Designing an antibody Fv against a bacterial flavin-dependent oxidoreductase

We start with an antibody Fv modelled on a bacterial LLM class flavin-dependent oxidoreductase. The structures and binding effects are all model predictions, and experiments might tell a different story.

Target: MRIGLNFLPTLGPDEVPAAEYYADCLHLCGAADRLGFSHVKAVEHYFHPWGGYSPDPIALLSAVAARTTRVRLVTGACVPAFSHPVKLAASLALLDNLSGGRLDAGFGRAFLPTEFHAFEVPMDQS

Starting design: VH: EVQLLESGGGLVQPGGSLRLSCAASGFPVGFARVSWVRQAPGKGLELVSDISAADDGGATYYSDSVKDRFTISRDDSKNTLYLQMNSLRAEDTAVYYCTVRNLLGPYYWGQGTLVTVSS VL: DIQLTQSPSSLSASVGDRVTITCRASQSVAIGDFNFLHWYQQKPGKAPKLLIYRASRLASGVPSRFSGSGSGTDFTLTISSLQPEDFATYYCQHSLLLPFTFGGGTKVEIK

Predicted structure:
Amino acid sequence: MRIGLNFLPTLGPDEVPAAEYYADCLHLCGAADRLGFSHVKAVEHYFHPWGGYSPDPIALLSAVAARTTRVRLVTGACVPAFSHPVKLAASLALLDNLSGGRLDAGFGRAFLPTEFHAFEVPMDQS
Amino acid sequence: EVQLLESGGGLVQPGGSLRLSCAASGFPVGFARVSWVRQAPGKGLELVSDISAADDGGATYYSDSVKDRFTISRDDSKNTLYLQMNSLRAEDTAVYYCTVRNLLGPYYWGQGTLVTVSS
Amino acid sequence: DIQLTQSPSSLSASVGDRVTITCRASQSVAIGDFNFLHWYQQKPGKAPKLLIYRASRLASGVPSRFSGSGSGTDFTLTISSLQPEDFATYYCQHSLLLPFTFGGGTKVEIK
């Protein structure tokens, strides 16, 4: 049986300050690692109230990598349309090396119009 | 702001079918973990069904009391969660709520829709 | 499945009273220091309203007279000074594993 954590926040500053949220995420991941959870997963979204505390899953998972030893680290998912492909590949390689090979890179399409507008990416290219 | 509005309840005979809808606003339903919870008149609360976010594979859960009779689904184009209820029984009479789950934060609830199964 | 047992099943109290409701889980609902136990208030004909999440965190818009405590298997909801609008049924719920389950409820009635 596999049990993992998926960080897909539908909360924001009106519920909890960002620093407190991230500290709780890291603390929970450490406990989950010690208890034998299989993975930790983070999404890529940019604006509240939907997922705005998770704009950079690679950054969050890098902090998790430093505080864990066994859980797999899952981008579920990075959005390639919002990054230069060389920069994205380099960041994922760095995370994979930092974690000792625990990265499972997932890729997906964006679907929120505000994200497409903010990054000036036409929705038909995603 | 997260808002959930259930609809589709009503009176139905045993053995009949009904489809409940939960219209979501303030979030895309495909990236949420969403449940149906019911409460029979004068009784407590019971998880009926759950669907995980698309990022988690959209896995479904059904309580033993509804397994093989109820189907949870969602339609991203309408931002709506559904509960298809077949072979209804008197014990399915309840108010049905949809809820959105958060790992570290609060759950959000709709106002409920009443389903009555009687001859 | 994790069973939640609430005590008492009902109680009568007066405005201004301190009210304590307990919830006991058949097994731990915690991951480390994180307790996945929540408290709801429900009035007749209304949806459950979240009061406390993760054992002790007050939900937005909930008066500070409500508080939660406990860890692991034993949890408490406290209303420090009961108000007329607090006469309702209260439920605990865990979210550690599917299926999520609820306590049987505690009906708080006017004395």

HC and LC mark the heavy and light chains, each numbered sequentially; residues without a prefix are the target's. HC CDR1 rests on W50 and F111, HC CDR2 meets N6 and K41, and HC CDR3 reaches F7, T10 and Y21. The LC lies along the helix running from E20 to A32. This is our first working design.

1. We begin in LC CDR1 with LC D33V and LC F34L. The aspartate hydrogen-bonds to H27, and the phenylalanine lies against D24, H27 and L28. Predicted affinity decreases sharply, and no reliable pose emerges. Losing a polar anchor and a broad ring may loosen the hold on the helix, though we cannot separate the two effects.

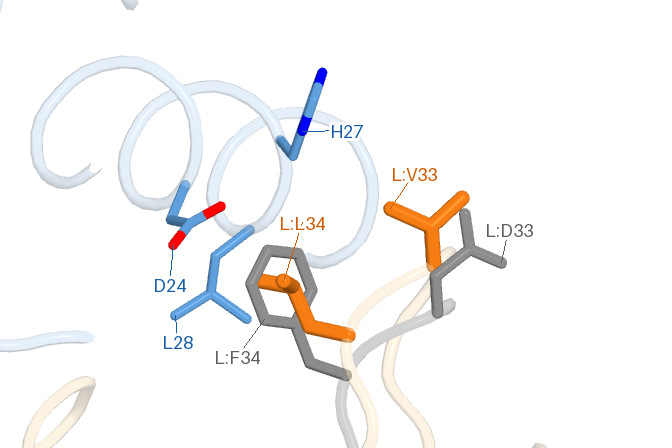
LC D33V and LC F34L beside D24, H27 and L28, with old side chains gray, new ones orange and target residues blue. Each close-up shows one of several predicted models, with close polar atoms joined by dashes; a bond that most other predictions lack is treated as absent in the text.

2. HC N102R replaces a CDR3 asparagine that hydrogen-bonds to T10. The swap is predicted to improve binding and enters the working design. The arginine lies against P9 and forms a salt bridge with E15, while HC A32 also gains contact with P9. Its length probably lets it cover the proline and bring a positive charge to the glutamate.

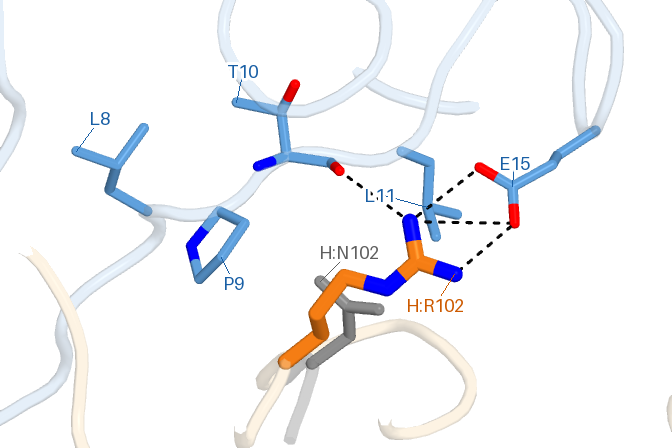
HC N102R with the target loop from L8 to L11, and E15.

3. Next come HC F31D and HC L104P. In the working design, the phenylalanine sits among L8, H45, W50 and F111, and the leucine meets Y21, D24 and C25. This variant is a poorer predicted binder. It adopts a different pose, with both new residues only grazing the target. Aspartate likely suits the aromatic patch badly, and proline may distort CDR3; either could be responsible.

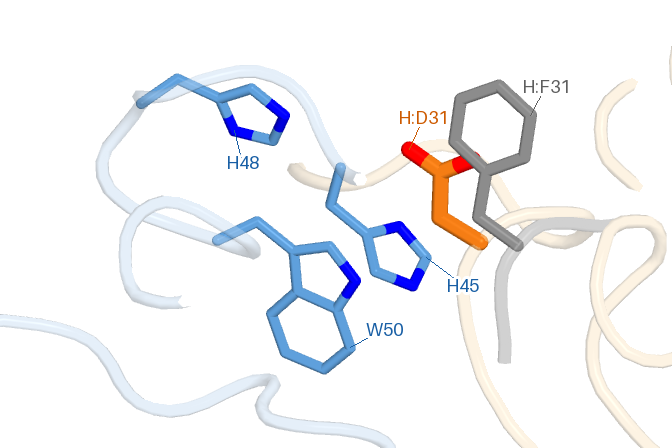
HC F31D near H45, H48 and W50, with the old binder overlaid on the new pose.

4. HC R101Y changes a residue that only brushes P9, while HC R102N returns the E15 partner to asparagine. The pair scores below the working design. The tyrosine finds no steady contact, and the T10 hydrogen bond returns in place of the salt bridge. HC V2 also loses W50, and HC A32 loses P9. Undoing trial 2 plausibly explains the drop, though the tyrosine may contribute.

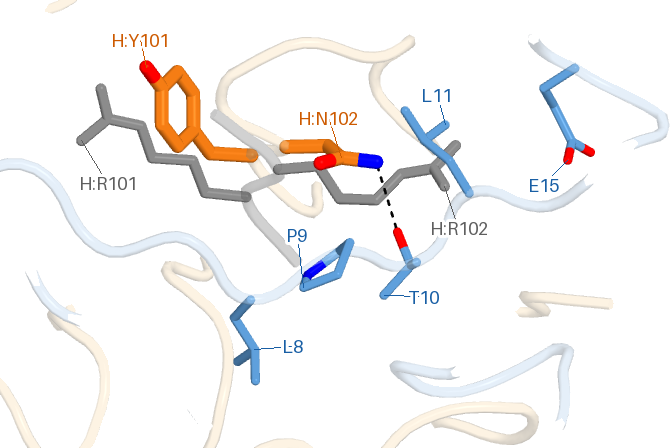
HC R101Y and HC R102N near P9, T10 and E15.

5. Now we pair HC L104I, at the contact with Y21, D24 and C25, with LC D33T, at the hydrogen bond to H27. The combination is predicted to be very damaging, and the model cannot place the binder with confidence. Both new side chains branch close to the backbone, which may fit these loops poorly, but that is a guess.

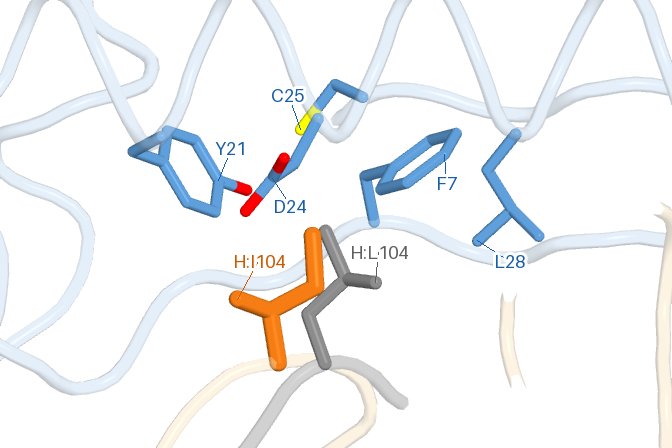
HC L104I among F7, Y21, D24, C25 and L28.

6. HC G105S adds a small side chain where glycine just skims L11. Predicted affinity decreases. The serine skims L11 too, and HC P28 gains contact with L112, so the contacts don't explain the loss. Perhaps the loop needs glycine's backbone freedom.

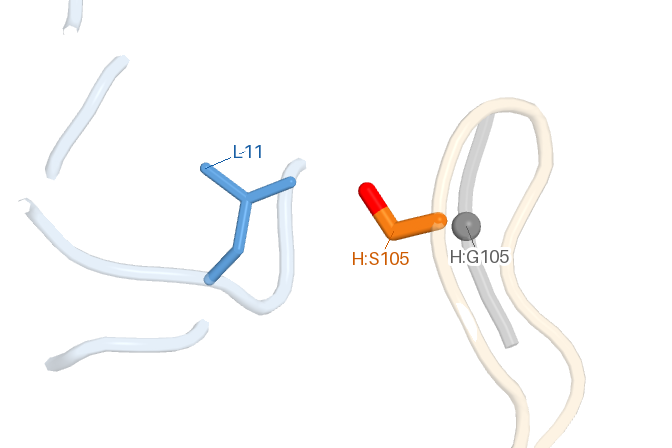
HC G105S beside L11.

7. LC F36N exchanges a ring resting on L28 for a small amide. This single swap is predicted to impair binding severely. The asparagine makes no lasting contact, which suggests that nonpolar cover over L28 matters a great deal.

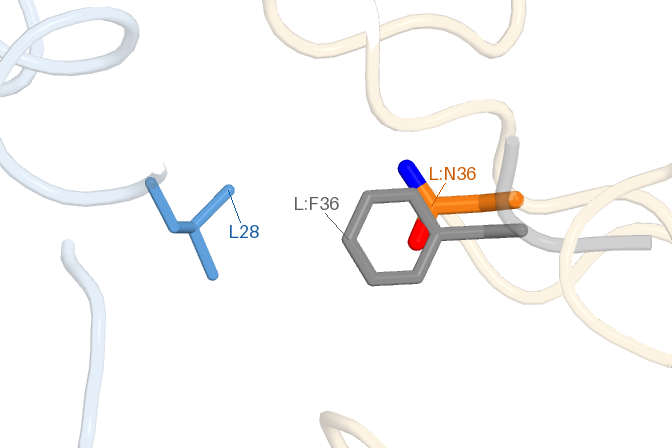
LC F36N beside L28.

8. With HC G105I, we return to the glycine next to L11. The variant scores far below the working design and has no dependable pose. Serine is costly here and the bulkier isoleucine more so, as we would expect if the loop has little room or needs a conformation that favors glycine.

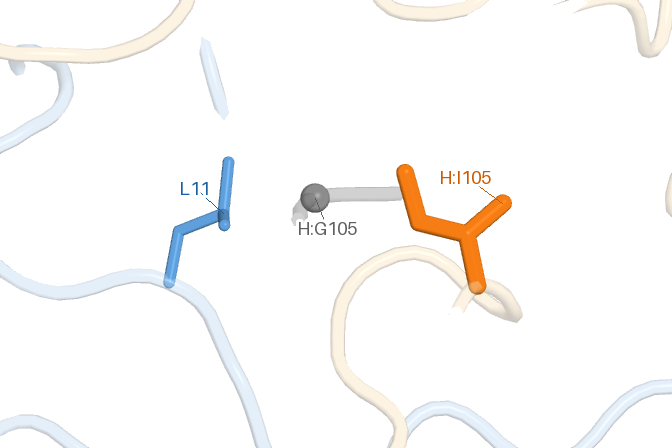
HC G105I near L11, with the variant overlaid on the earlier design's pose.

9. HC D56Y replaces the CDR2 aspartate that hydrogen-bonds to N6 and forms a salt bridge with K41. The result is a poorer predicted binder. The tyrosine lies against N6, L8, K41 and V43 and hydrogen-bonds to the F7 backbone. Meanwhile, HC D55 trades its bond to K41 for one to H45, and HC A32 and HC R102 lose P9. The added packing apparently cannot repay the lost charge pair and these shifts.

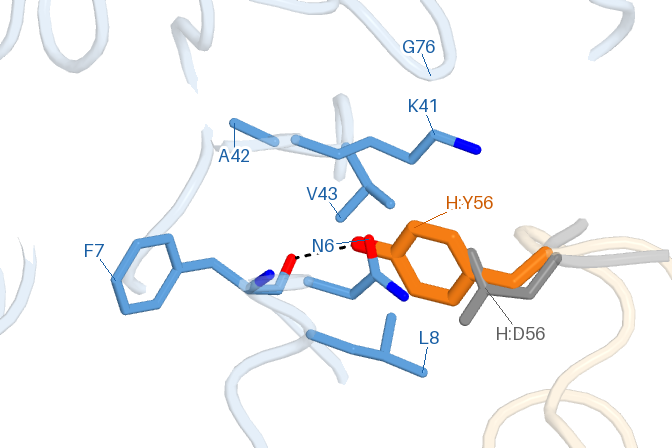
HC D56Y near N6, F7, L8, K41 and V43, with the old binder overlaid on the new pose.

10. Two arginines change in HC R101L and LC R57N. The first brushes P9, and the second forms a salt bridge with E20. The pair is predicted to be tolerated, scoring about level, and we keep the working design. The leucine still brushes P9, while the asparagine has no steady partner. The E20 bridge seems dispensable, unless the leucine offsets its loss.

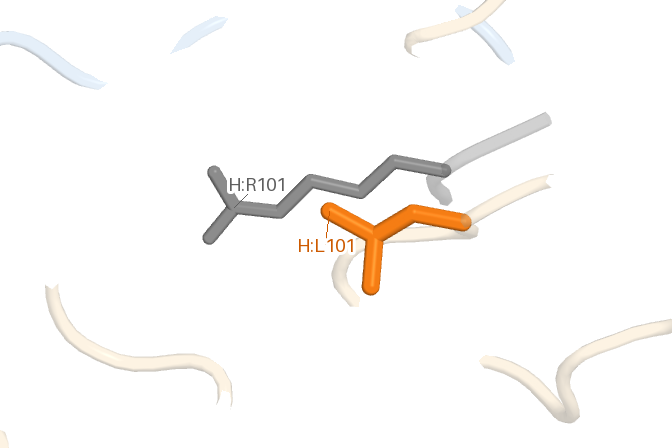
HC R101L, with no target residue close enough to be drawn.

11. HC L104E and HC P106E put two acids into CDR3, where the leucine meets Y21, D24 and C25 and the proline grazes E15. Together they are predicted to impair binding. The pose shifts, HC E104 has no stable contact, and HC E106 sits near the like-charged E15. Contacts with L8, P9 and K41 are lost elsewhere. Repulsion from this acidic stretch of the target is a likely contributor.

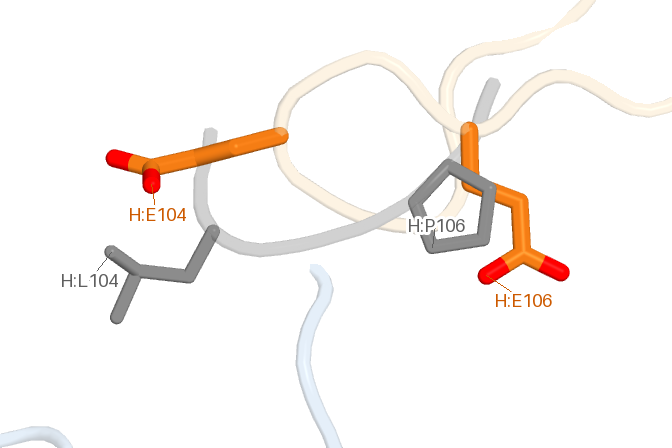
HC L104E and HC P106E, with the old binder overlaid on the new pose and no target residue close enough to be drawn.

12. HC D56Y returns at the N6 and K41 contact, now with HC L104V at the Y21, D24 and C25 contact. Predicted affinity decreases steeply, leaving no trustworthy pose. Since the tyrosine alone costs less, the valine probably adds to the damage, perhaps by falling short of the helix.

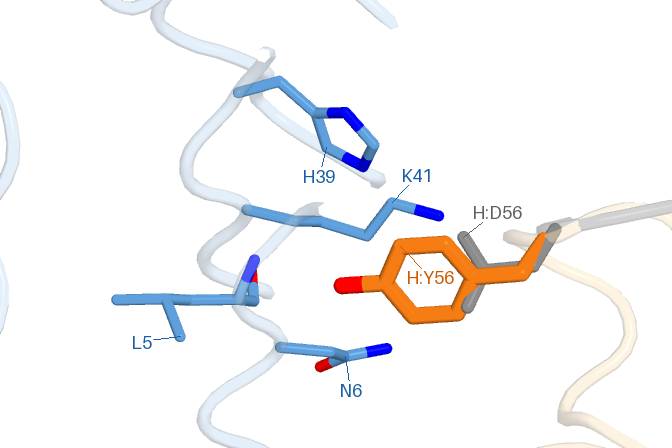
HC D56Y near L5, N6, H39 and K41, with the variant overlaid on the earlier design's pose.

13. HC F31Y adds a hydroxyl to the ring among L8, H45, W50 and F111, and LC R57W replaces the E20 partner. This pair scores below the working design. The tyrosine keeps L8 and H45 and hydrogen-bonds to the R109 backbone, but loses W50 and F111. The tryptophan only grazes E20. Given trial 10, lost aromatic packing seems a likelier cause than the lost bridge, though neither swap is tested alone.

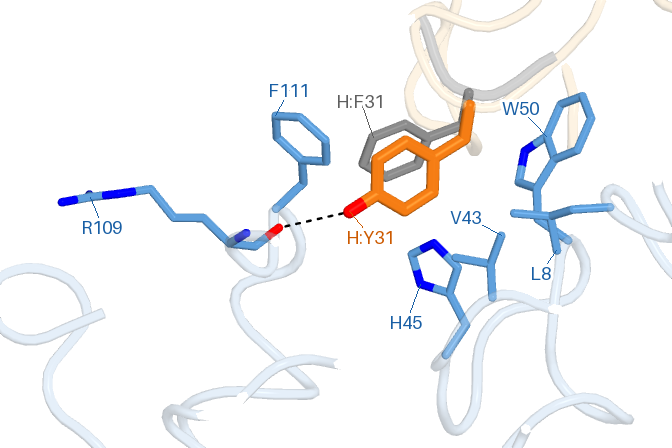
HC F31Y among L8, H45, W50, R109 and F111.

14. HC F31W enlarges that same ring among L8, H45, W50 and F111, while LC L97F changes a CDR3 leucine resting on I3. The pair is predicted to be advantageous and is carried forward. The tryptophan keeps L8, H45 and W50, gives up F111, and adds H48 and L112. The phenylalanine stays on I3. Larger rings may cover both patches more fully, but we cannot credit either alone.

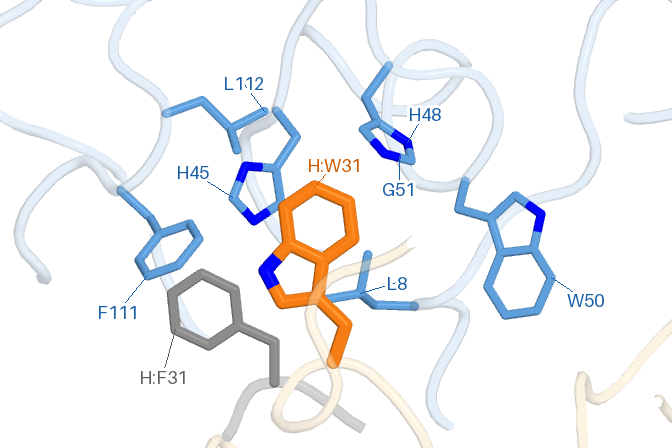
HC F31W among L8, H45, H48, W50, F111 and L112.

The best design overall comes from trial 14 and carries HC F31W, HC N102R and LC L97F. It is a far better predicted binder than the start, with moderate confidence in its modelled interface.

Final design: VH: EVQLLESGGGLVQPGGSLRLSCAASGFPVGWARVSWVRQAPGKGLELVSDISAADDGGATYYSDSVKDRFTISRDDSKNTLYLQMNSLRAEDTAVYYCTVRRLLGPYYWGQGTLVTVSS VL: DIQLTQSPSSLSASVGDRVTITCRASQSVAIGDFNFLHWYQQKPGKAPKLLIYRASRLASGVPSRFSGSGSGTDFTLTISSLQPEDFATYYCQHSLFLPFTFGGGTKVEIK

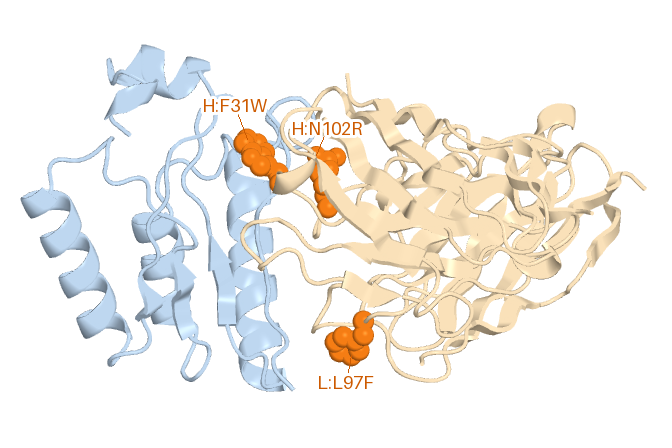
The whole final complex, target pale blue and binder pale orange, with side chains that differ from the start as orange spheres.

So what does this target want? The predictions favor nonpolar cover around L28, from LC F36 along with LC I31, LC F34 and HC L103. They favor a long, positive side chain at HC 102 for P9 and E15, an aspartate at HC 56 for N6 and K41, and glycine at HC 105. On the evidence of paired swaps, they also favor tryptophan at HC 31 against H45, H48 and W50, phenylalanine at LC 97 on I3, and keeping HC L104 and LC D33. HC 101 and LC 57 appear more forgiving. They argue against acids near E15, small polar residues on the nonpolar patches, and trading the K41 salt bridge for bulk.